# Substitutions in a helical minibinder against YceD

The target is the large ribosomal RNA subunit accumulation protein YceD from Cellvibrionaceae.

Target sequence: MSSTPANPRLPRMIDVRKFAQQGIHLAGDVPVSGMERLAAESLNSDQATVAAVLEFGVDEERHRLIRGTADCSVQVTCQRCLEPVEVALHADINLAIVWDEEKAKQLVKSLDPLIVGEGPADLYAIIEDELLLELPIASYHDHDCIAQTSFGEEVEDTGAKSSNPFQVLEQLKGSPKS

Starting binder sequence: DRRLYRLFERRFREYEREYRGFMEERRQLKGRGAGEEYIRFKRRFRRFFEEFMEFLREFYAFLRRLRQ

Co-folded model of the target and the binder:
């Protein structure tokens, strides 16, 4: 029997201040399908998961902190060929829990404020916000993914790789013979 | 059609410049940081990103139709 359990699923609603006071350590998974905004940008959201490792704590100056990482791989549209491409997202999370914008103004420069009011907070949304900041505006396969066939008889691999996100459009537009 | 393609391309370039502006602002805020400014930045970026992703869906749908 090989029943090694999968990583635990992280709770969605938590009391972040209580967790910070208790020094809670969370490590586990969040389904991307539970993250509405990230799921909307993913082609494989019902299969994708975020792996997160979070340390809640209070530092010497009494800041309530959430620190850790979140990682996932999602499929997005390749800007070059329009087929799916896997993108690895990595977020370093370093958030200071504050009550409101006034308290956020008082935060030291190195701390990123997270405004949390009364009651439980949505941990999935917190992680999602950090991951969305890391999502690239354009994604490409790591090789020339436009087939050698560009409607011409040219079999020459030009190797003219471009960061131009419209490369697939040039292929479509430029199908007449040279 | 080539005119529509050029309109999409121009719009994409505008979004790309805006995105680069947001990323530079993020870098500056992380360096000198004021918590309120970072919160306002995140709100503006979220709105921008949602608009851009909606545009991309239209652009990709257009490109796929041309490919057929």
């Amino acid at each position: 029997m090989s029943s090694t359990p999968a990583n635990p699923r992280l709770p969605r609603m938590i009391d972040v201040r209580k967790f910070a006071q208790q020094g809670i350590h969370l490590a586990g998974d969040v389904p991307v399908s539970g993250m509405e905004r990230l799921a909307a940008e993913s082609l494989n959201s019902d299969q994708a998961t975020v792996a997160a490792v979070l340390e809640f704590g209070v530092d010497e100056e009494r800041h309530r902190l959430i620190r850790g990482t979140a990682d996932c791989s999602v499929q997005v549209t390749c800007q070059r060929c329009l087929e799916p491409v896997e993108v690895a997202l990595h977020a370093d999370i370093n958030l200071a829990i504050v009550w409101d914008e006034e308290k956020a103004k008082q935060l030291v420069k190195s701390l990123d404020p997270l405004i949390v009011g009364e009651g439980p907070a949505d941990l999935y949304a917190i992680i999602e916000d950090e991951l969305l900041l890391e999502l690239p505006i354009a994604s490409y396969h790591d090789h020339d993914c436009i087939a050698q066939t560009s409607f011409g008889e040219e079999v020459e691999d030009t190797g003219a790789k471009s960061s131009n996100p419209f490369q697939v459009l040039e292929q479509l537009k430029g199908s007449p013979k040279s | 059609d080539r005119r529509l393609y050029r309109l999409f391309e121009r719009r994409f370039r505008e979004y790309e410049r805006e995105y680069r502006g947001f990323m530079e602002e993020r870098r500056q805020l992380k360096g000198r940081g004021a918590g309120e400014e970072y919160i306002r930045f995140k709100r503006r970026f979220r709105r921008f990103f949602e608009e851009f992703m909606e545009f991309l869906r239209e652009f990709y749908a257009f490109l796929r139709r041309l490919r057929q």

All structures and binding outcomes described here are computed predictions, not experimental measurements.

## 1. Position 35

With tryptophan in place of the starting binder's Gly35, computed binding goes down sharply. The glycine lies in the second helix, just within reach of target Ala104 and Pro113. A bulky indole may not fit there, although the variant cannot be placed reliably enough to confirm this.

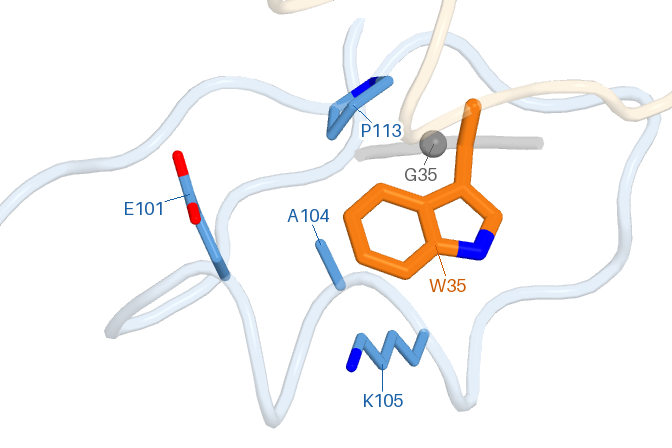
Tryptophan (orange) in place of binder Gly35 (gray), with target Glu101, Ala104, Lys105 and Pro113 (blue). Dashes in these pictures mark polar contacts in a single prediction; the text follows the consensus of the predictions, so the two can differ.

## 2. Positions 39 and 64

Glutamate in place of Ile39 and asparagine in place of Arg64 make a far poorer predicted binder. In the baseline, Ile39 rests against target Pro113 and Ile115, while Arg64 contacts target Leu82 and hydrogen-bonds to its backbone. Charge at a nonpolar site or a shortened donor could each be costly, but the new binding mode is uncertain.

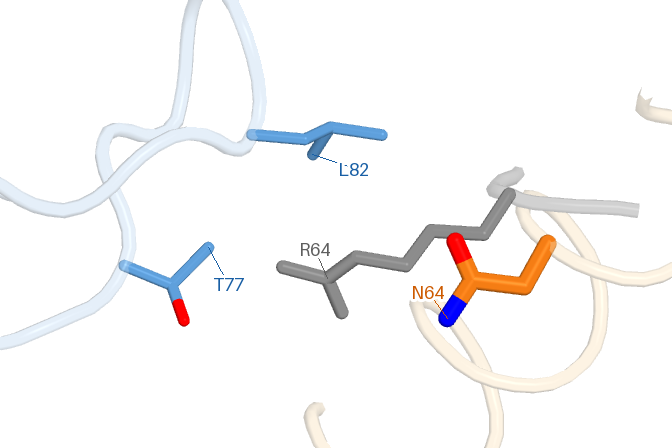
Asparagine in place of Arg64, overlaid on the baseline pose, with target Thr77 and Leu82.

## 3. Positions 13 and 19

Carrying phenylalanine in place of Arg13 and valine in place of Tyr19, the design is much less likely to bind, by the model. No dependable pose emerges. Phenylalanine cannot reproduce the arginine's hydrogen bond to target Asn164, and valine may be too short to cover target Ile137 as the tyrosine does.

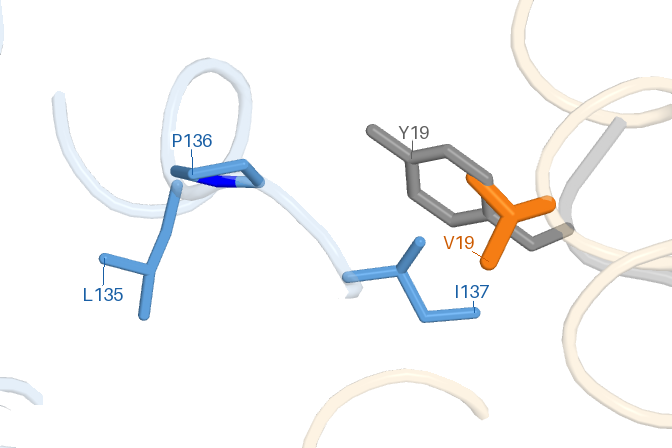
Valine in place of Tyr19, overlaid on the baseline pose, with target Leu135, Pro136 and Ile137.

## 4. Positions 2, 43 and 45

Serine in place of Arg2, phenylalanine in place of Arg43 and tryptophan in place of Phe45 are together computed to be unfavorable. Position 2 stays peripheral, and Trp45 extends its contact from target Leu133 to Leu132. However, the salt bridges from binder Arg43 to target Glu101 and binder Lys42 to target Asp112 disappear, as does some contact with target Phe166. These losses plausibly outweigh the added surface.

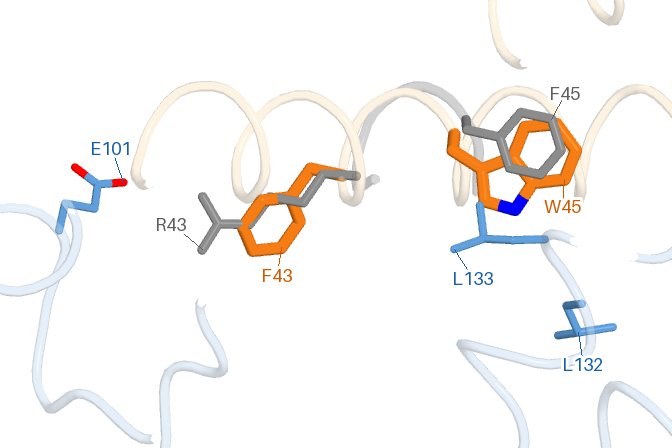
Tryptophan in place of Phe45 and phenylalanine in place of Arg43, with target Glu101, Leu132 and Leu133.

## 5. Position 32

Tyrosine in place of Arg32 gives a better predicted binder and becomes the baseline. Both side chains only graze target Lys109, so local contacts explain little, though removing a positive charge near a lysine may help. Elsewhere, binder Phe41 gains contact with target Leu133, while some contacts with target Phe166 and Leu82 lapse.

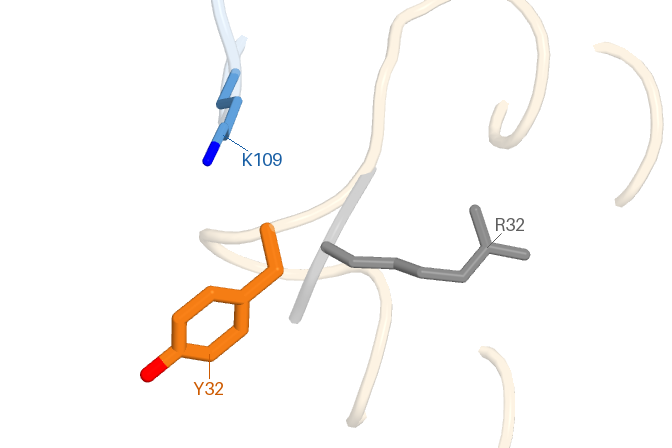
Tyrosine in place of Arg32, with target Lys109.

## 6. Positions 9, 16 and 32

With lysine in place of Glu9, glutamine in place of Glu16 and glutamate in place of Tyr32, computed binding goes down steeply. Of the original residues, only Glu16 makes a substantial contact, with target Ile137. The variant has no trustworthy pose, and the cause remains unresolved.

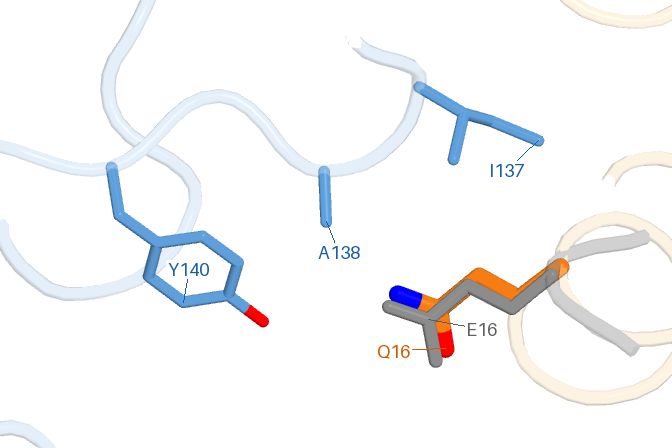
Glutamine in place of Glu16, with target Ile137, Ala138 and Tyr140.

## 7. Positions 5 and 12

Lysine in place of Tyr5 and tyrosine in place of Phe12 are computed to be strongly unfavorable. The baseline's rings, both on the first helix, meet target Leu169 and Gln79, respectively. Added polarity may suit these contacts poorly, but the model cannot position the variant with confidence.

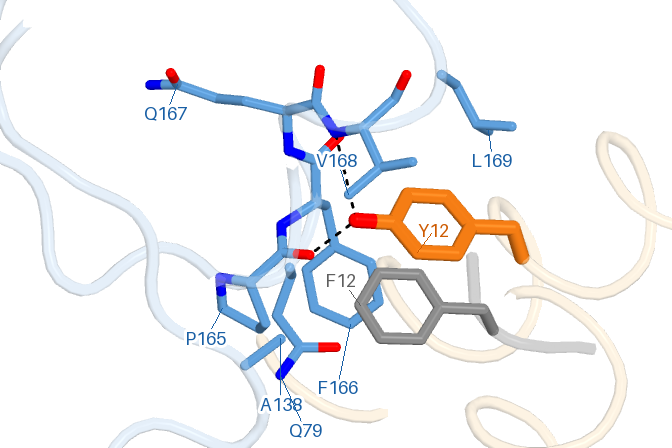
Tyrosine in place of Phe12, with target Gln79, Ala138, Phe166 and Leu169.

## 8. Position 38

Tryptophan in place of Tyr38 yields a much poorer predicted binder. The tyrosine lies against target Asp112 and Pro113. The indole keeps the former contact and adds a hydrogen bond to it, but loses the latter. This modest exchange does not account for so large a decline.

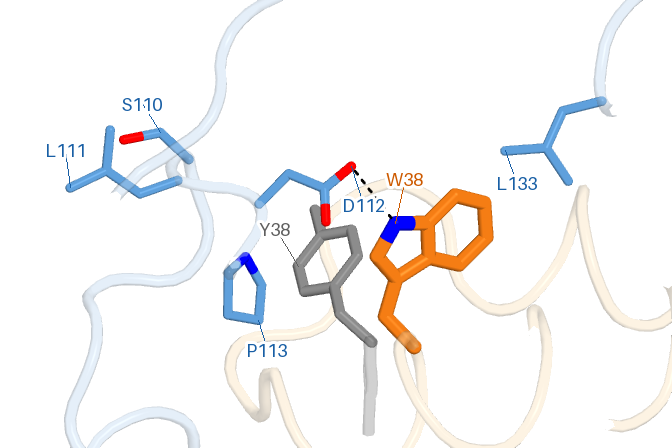
Tryptophan in place of Tyr38, with target Leu111, Asp112 and Pro113.

## 9. Position 67

Lysine in place of Arg67 leaves computed binding essentially unchanged, and the baseline stands. The arginine hydrogen-bonds to the backbone of target Cys81 and touches target Leu82, whereas the lysine pairs with target Glu83 and touches target Leu172. Either long cation apparently finds partners here.

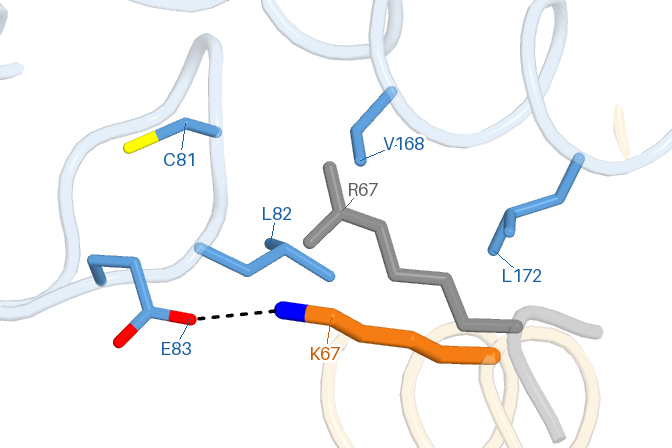
Lysine in place of Arg67, with target Cys81, Leu82, Glu83 and Leu172.

## 10. Positions 24 and 60

With alanine in place of Glu24 and arginine in place of Tyr60, computed binding goes up, and both are carried forward. Position 24 makes no persistent contact in either form. Arg60 preserves the tyrosine's contact with target Thr77 and hydrogen bond to target Gln79, though not its contact with target Leu82. Both substitutions make the binder more positive, which may suit this acidic target.

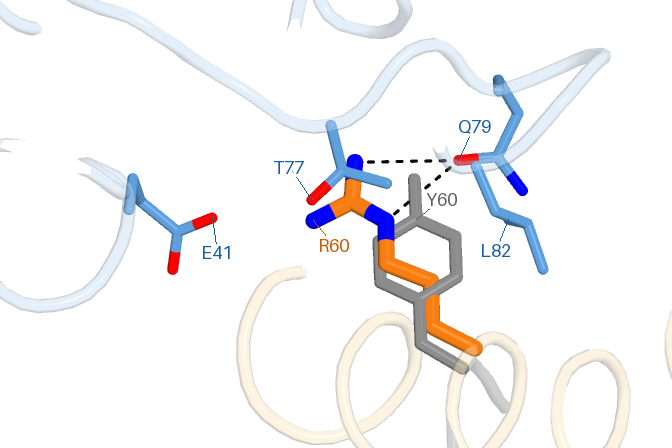
Arginine in place of Tyr60, with target Thr77, Gln79 and Leu82.

## 11. Positions 31, 38 and 42

Arginine in place of Gly31, tryptophan in place of Tyr38 and arginine in place of Lys42 make the design more likely to bind, by the model. All three enter the baseline. Position 31 remains marginal, near target Ser110, and Trp38 now contacts both target Asp112 and Pro113. Arg42 gives up the lysine's hydrogen bond to the target Pro113 backbone but bridges target Glu130 as well as Asp112, as its broad guanidinium group allows. Given design 8, the effect of Trp38 either depends on context or is offset by the other substitutions.

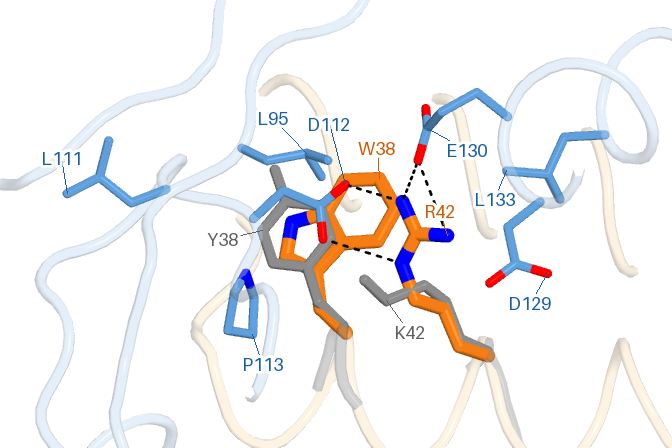
Tryptophan in place of Tyr38 and arginine in place of Lys42, with the earlier binder overlaid on the new pose beside target Asp112, Pro113 and Glu130.

## 12. Positions 13 and 42

Asparagine in place of Arg13 and threonine in place of Arg42 leave the design far less likely to bind, by the model. Its placement becomes unreliable. Arg13 has no stable partner in this baseline, so the likelier cause is that short, neutral threonine cannot form salt bridges with target Asp112 and Glu130.

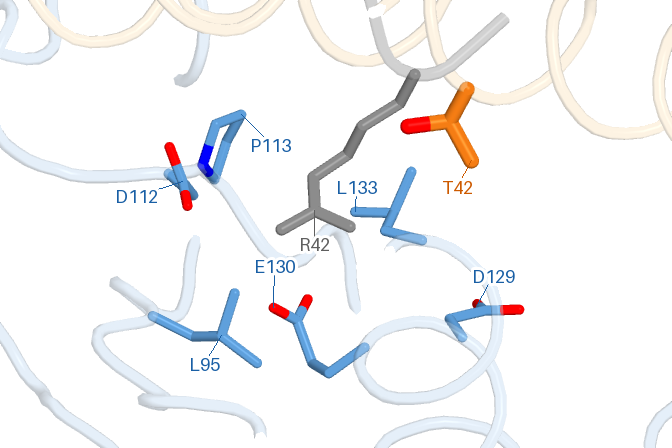
Threonine in place of Arg42, with target Asp112, Asp129 and Glu130.

## 13. Positions 29 and 48

Arginine in place of Leu29 and tyrosine in place of Phe48 produce a poorer predicted binder. Position 29 loses a faint contact with target Ser110, while position 48 still only brushes target Ile137. The cost may be indirect: binder Gly33 loses its backbone hydrogen bond to target Ser110, and binder Phe41 its contact with target Leu133.

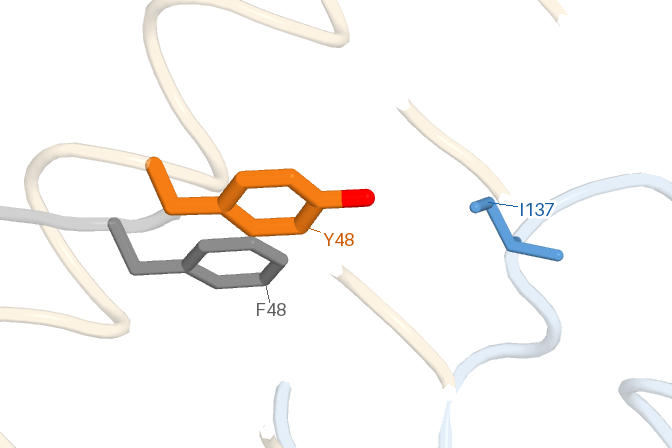
Tyrosine in place of Phe48, with target Ile137.

## 14. Positions 48 and 52

Histidine in place of Phe48 and alanine in place of Phe52 are computed to be favorable, and both are retained. Position 48 stays marginal, and Ala52 gives up most of the ring's contact with target Ile137. Binder Tyr19 switches its hydrogen bond from the backbone of target Leu135 to that of Leu133 and gains contact with target Pro136, while binder Phe45 reaches target Leu132. Reduced bulk may let these residues settle against the target.

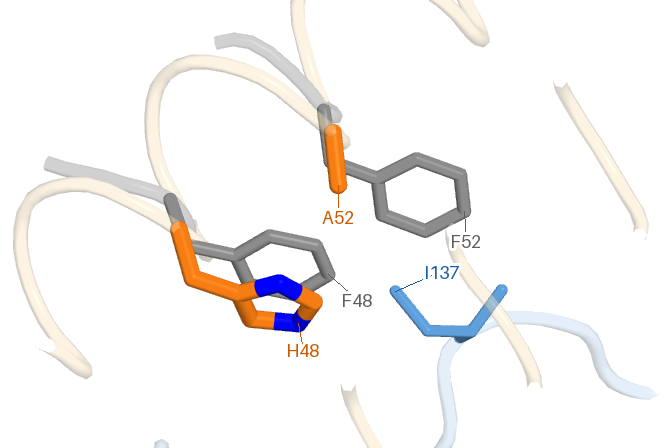
Alanine in place of Phe52 and histidine in place of Phe48, with target Ile137.

## 15. Positions 15 and 19

With tryptophan in place of Tyr15 and histidine in place of Tyr19, computed binding is about level, and neither is kept. Position 15 remains at the fringe of target Ile137. His19 contacts that residue but loses the tyrosine's hold on target Leu133, Leu135 and Pro136. The pose also shifts, which may compensate.

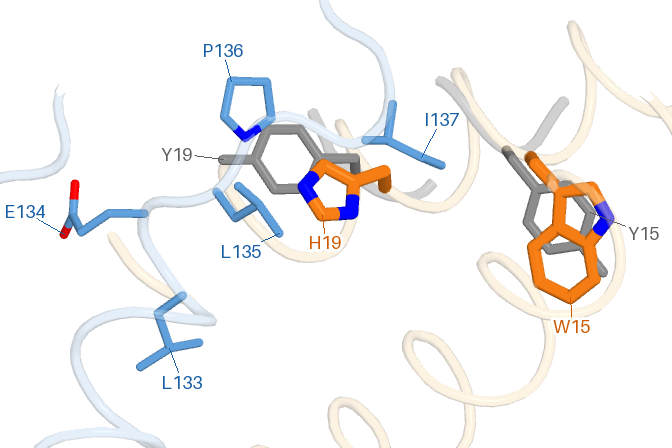
Histidine in place of Tyr19 and tryptophan in place of Tyr15, with target Leu133 through Ile137.

## 16. Position 48

Isoleucine in place of His48 makes a comparable predicted binder, so histidine stays. The slight contact with target Ile137 vanishes, and binder Glu16 and Tyr19 lose some interactions. Histidine itself therefore seems inessential here.

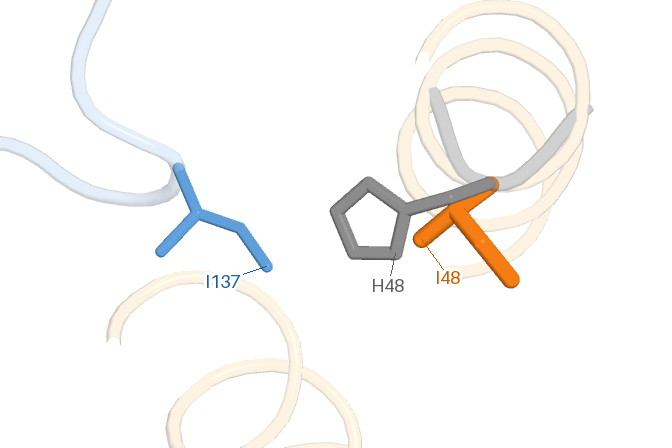
Isoleucine in place of His48, with target Ile137.

## 17. Position 6

Glutamate in place of Arg6 has little effect on computed binding and is not adopted. Neither side chain engages the target consistently, which probably explains why charge reversal is tolerated.

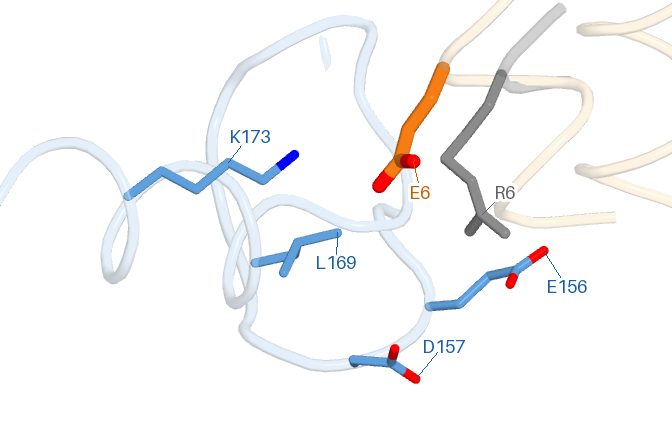
Glutamate in place of Arg6, with target Glu156, Asp157, Leu169 and Lys173.

## 18. Positions 60 and 63

With methionine in place of Arg60 and isoleucine in place of Leu63, computed binding goes down, and the baseline is kept. Met60 still meets target Thr77 but lacks the hydrogen bond to target Gln79 that both tyrosine and arginine provide. Both positions also leave target Leu82 for target Phe166, with Ile63 reaching target Leu169. These nonpolar contacts appear insufficient to compensate.

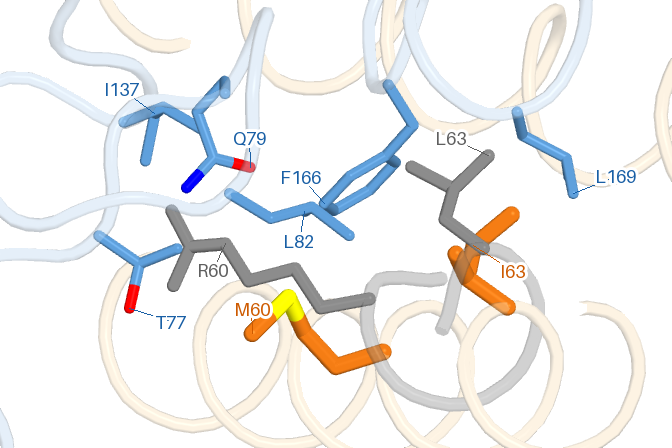
Methionine in place of Arg60 and isoleucine in place of Leu63, with target Thr77, Gln79, Leu82, Phe166 and Leu169.

## Selected sequence and target preferences

Design 14 is the best overall, a far better predicted binder than the starting sequence, with a confidently modelled interface. It carries Ala24, Arg31, Tyr32, Trp38, Arg42, His48, Ala52 and Arg60.

Final binder sequence: DRRLYRLFERRFREYEREYRGFMAERRQLKRYGAGEEWIRFRRRFRRHFEEAMEFLREFRAFLRRLRQ

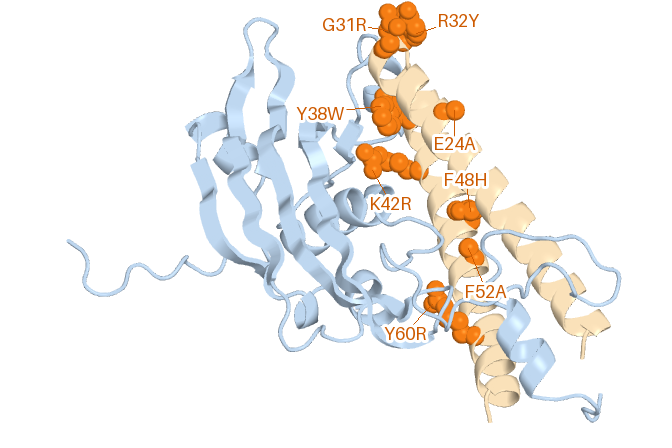
The final complex, with the target in pale blue, the binder in pale orange and substituted side chains as orange spheres.

The predictions favor a hydrophobic center flanked by long cations. Binder Tyr19, Phe41, Phe45, Phe49 and Leu56 cover the mostly nonpolar target stretch from Leu132 to Ile137. Binder Trp38 and Ile39 lie against target Pro113, binder Leu63 against target Leu82, and binder Tyr5 against target Phe166. Around them, binder Arg42 pairs with target Asp112 and Glu130, while binder Arg43, Arg46 and Arg57 pair with target Glu101, Asp129 and Glu41, respectively. Binder position 60 appears to need a hydrogen-bonding partner for target Gln79, and position 67 accepts arginine or lysine.

The predictions disfavor tryptophan at binder position 35, and at 38 when introduced alone. On the less certain evidence of combined substitutions, they also argue against introducing charge at binder positions 5 and 39, removing it at 42 and 43, and keeping bulky rings at both 48 and 52.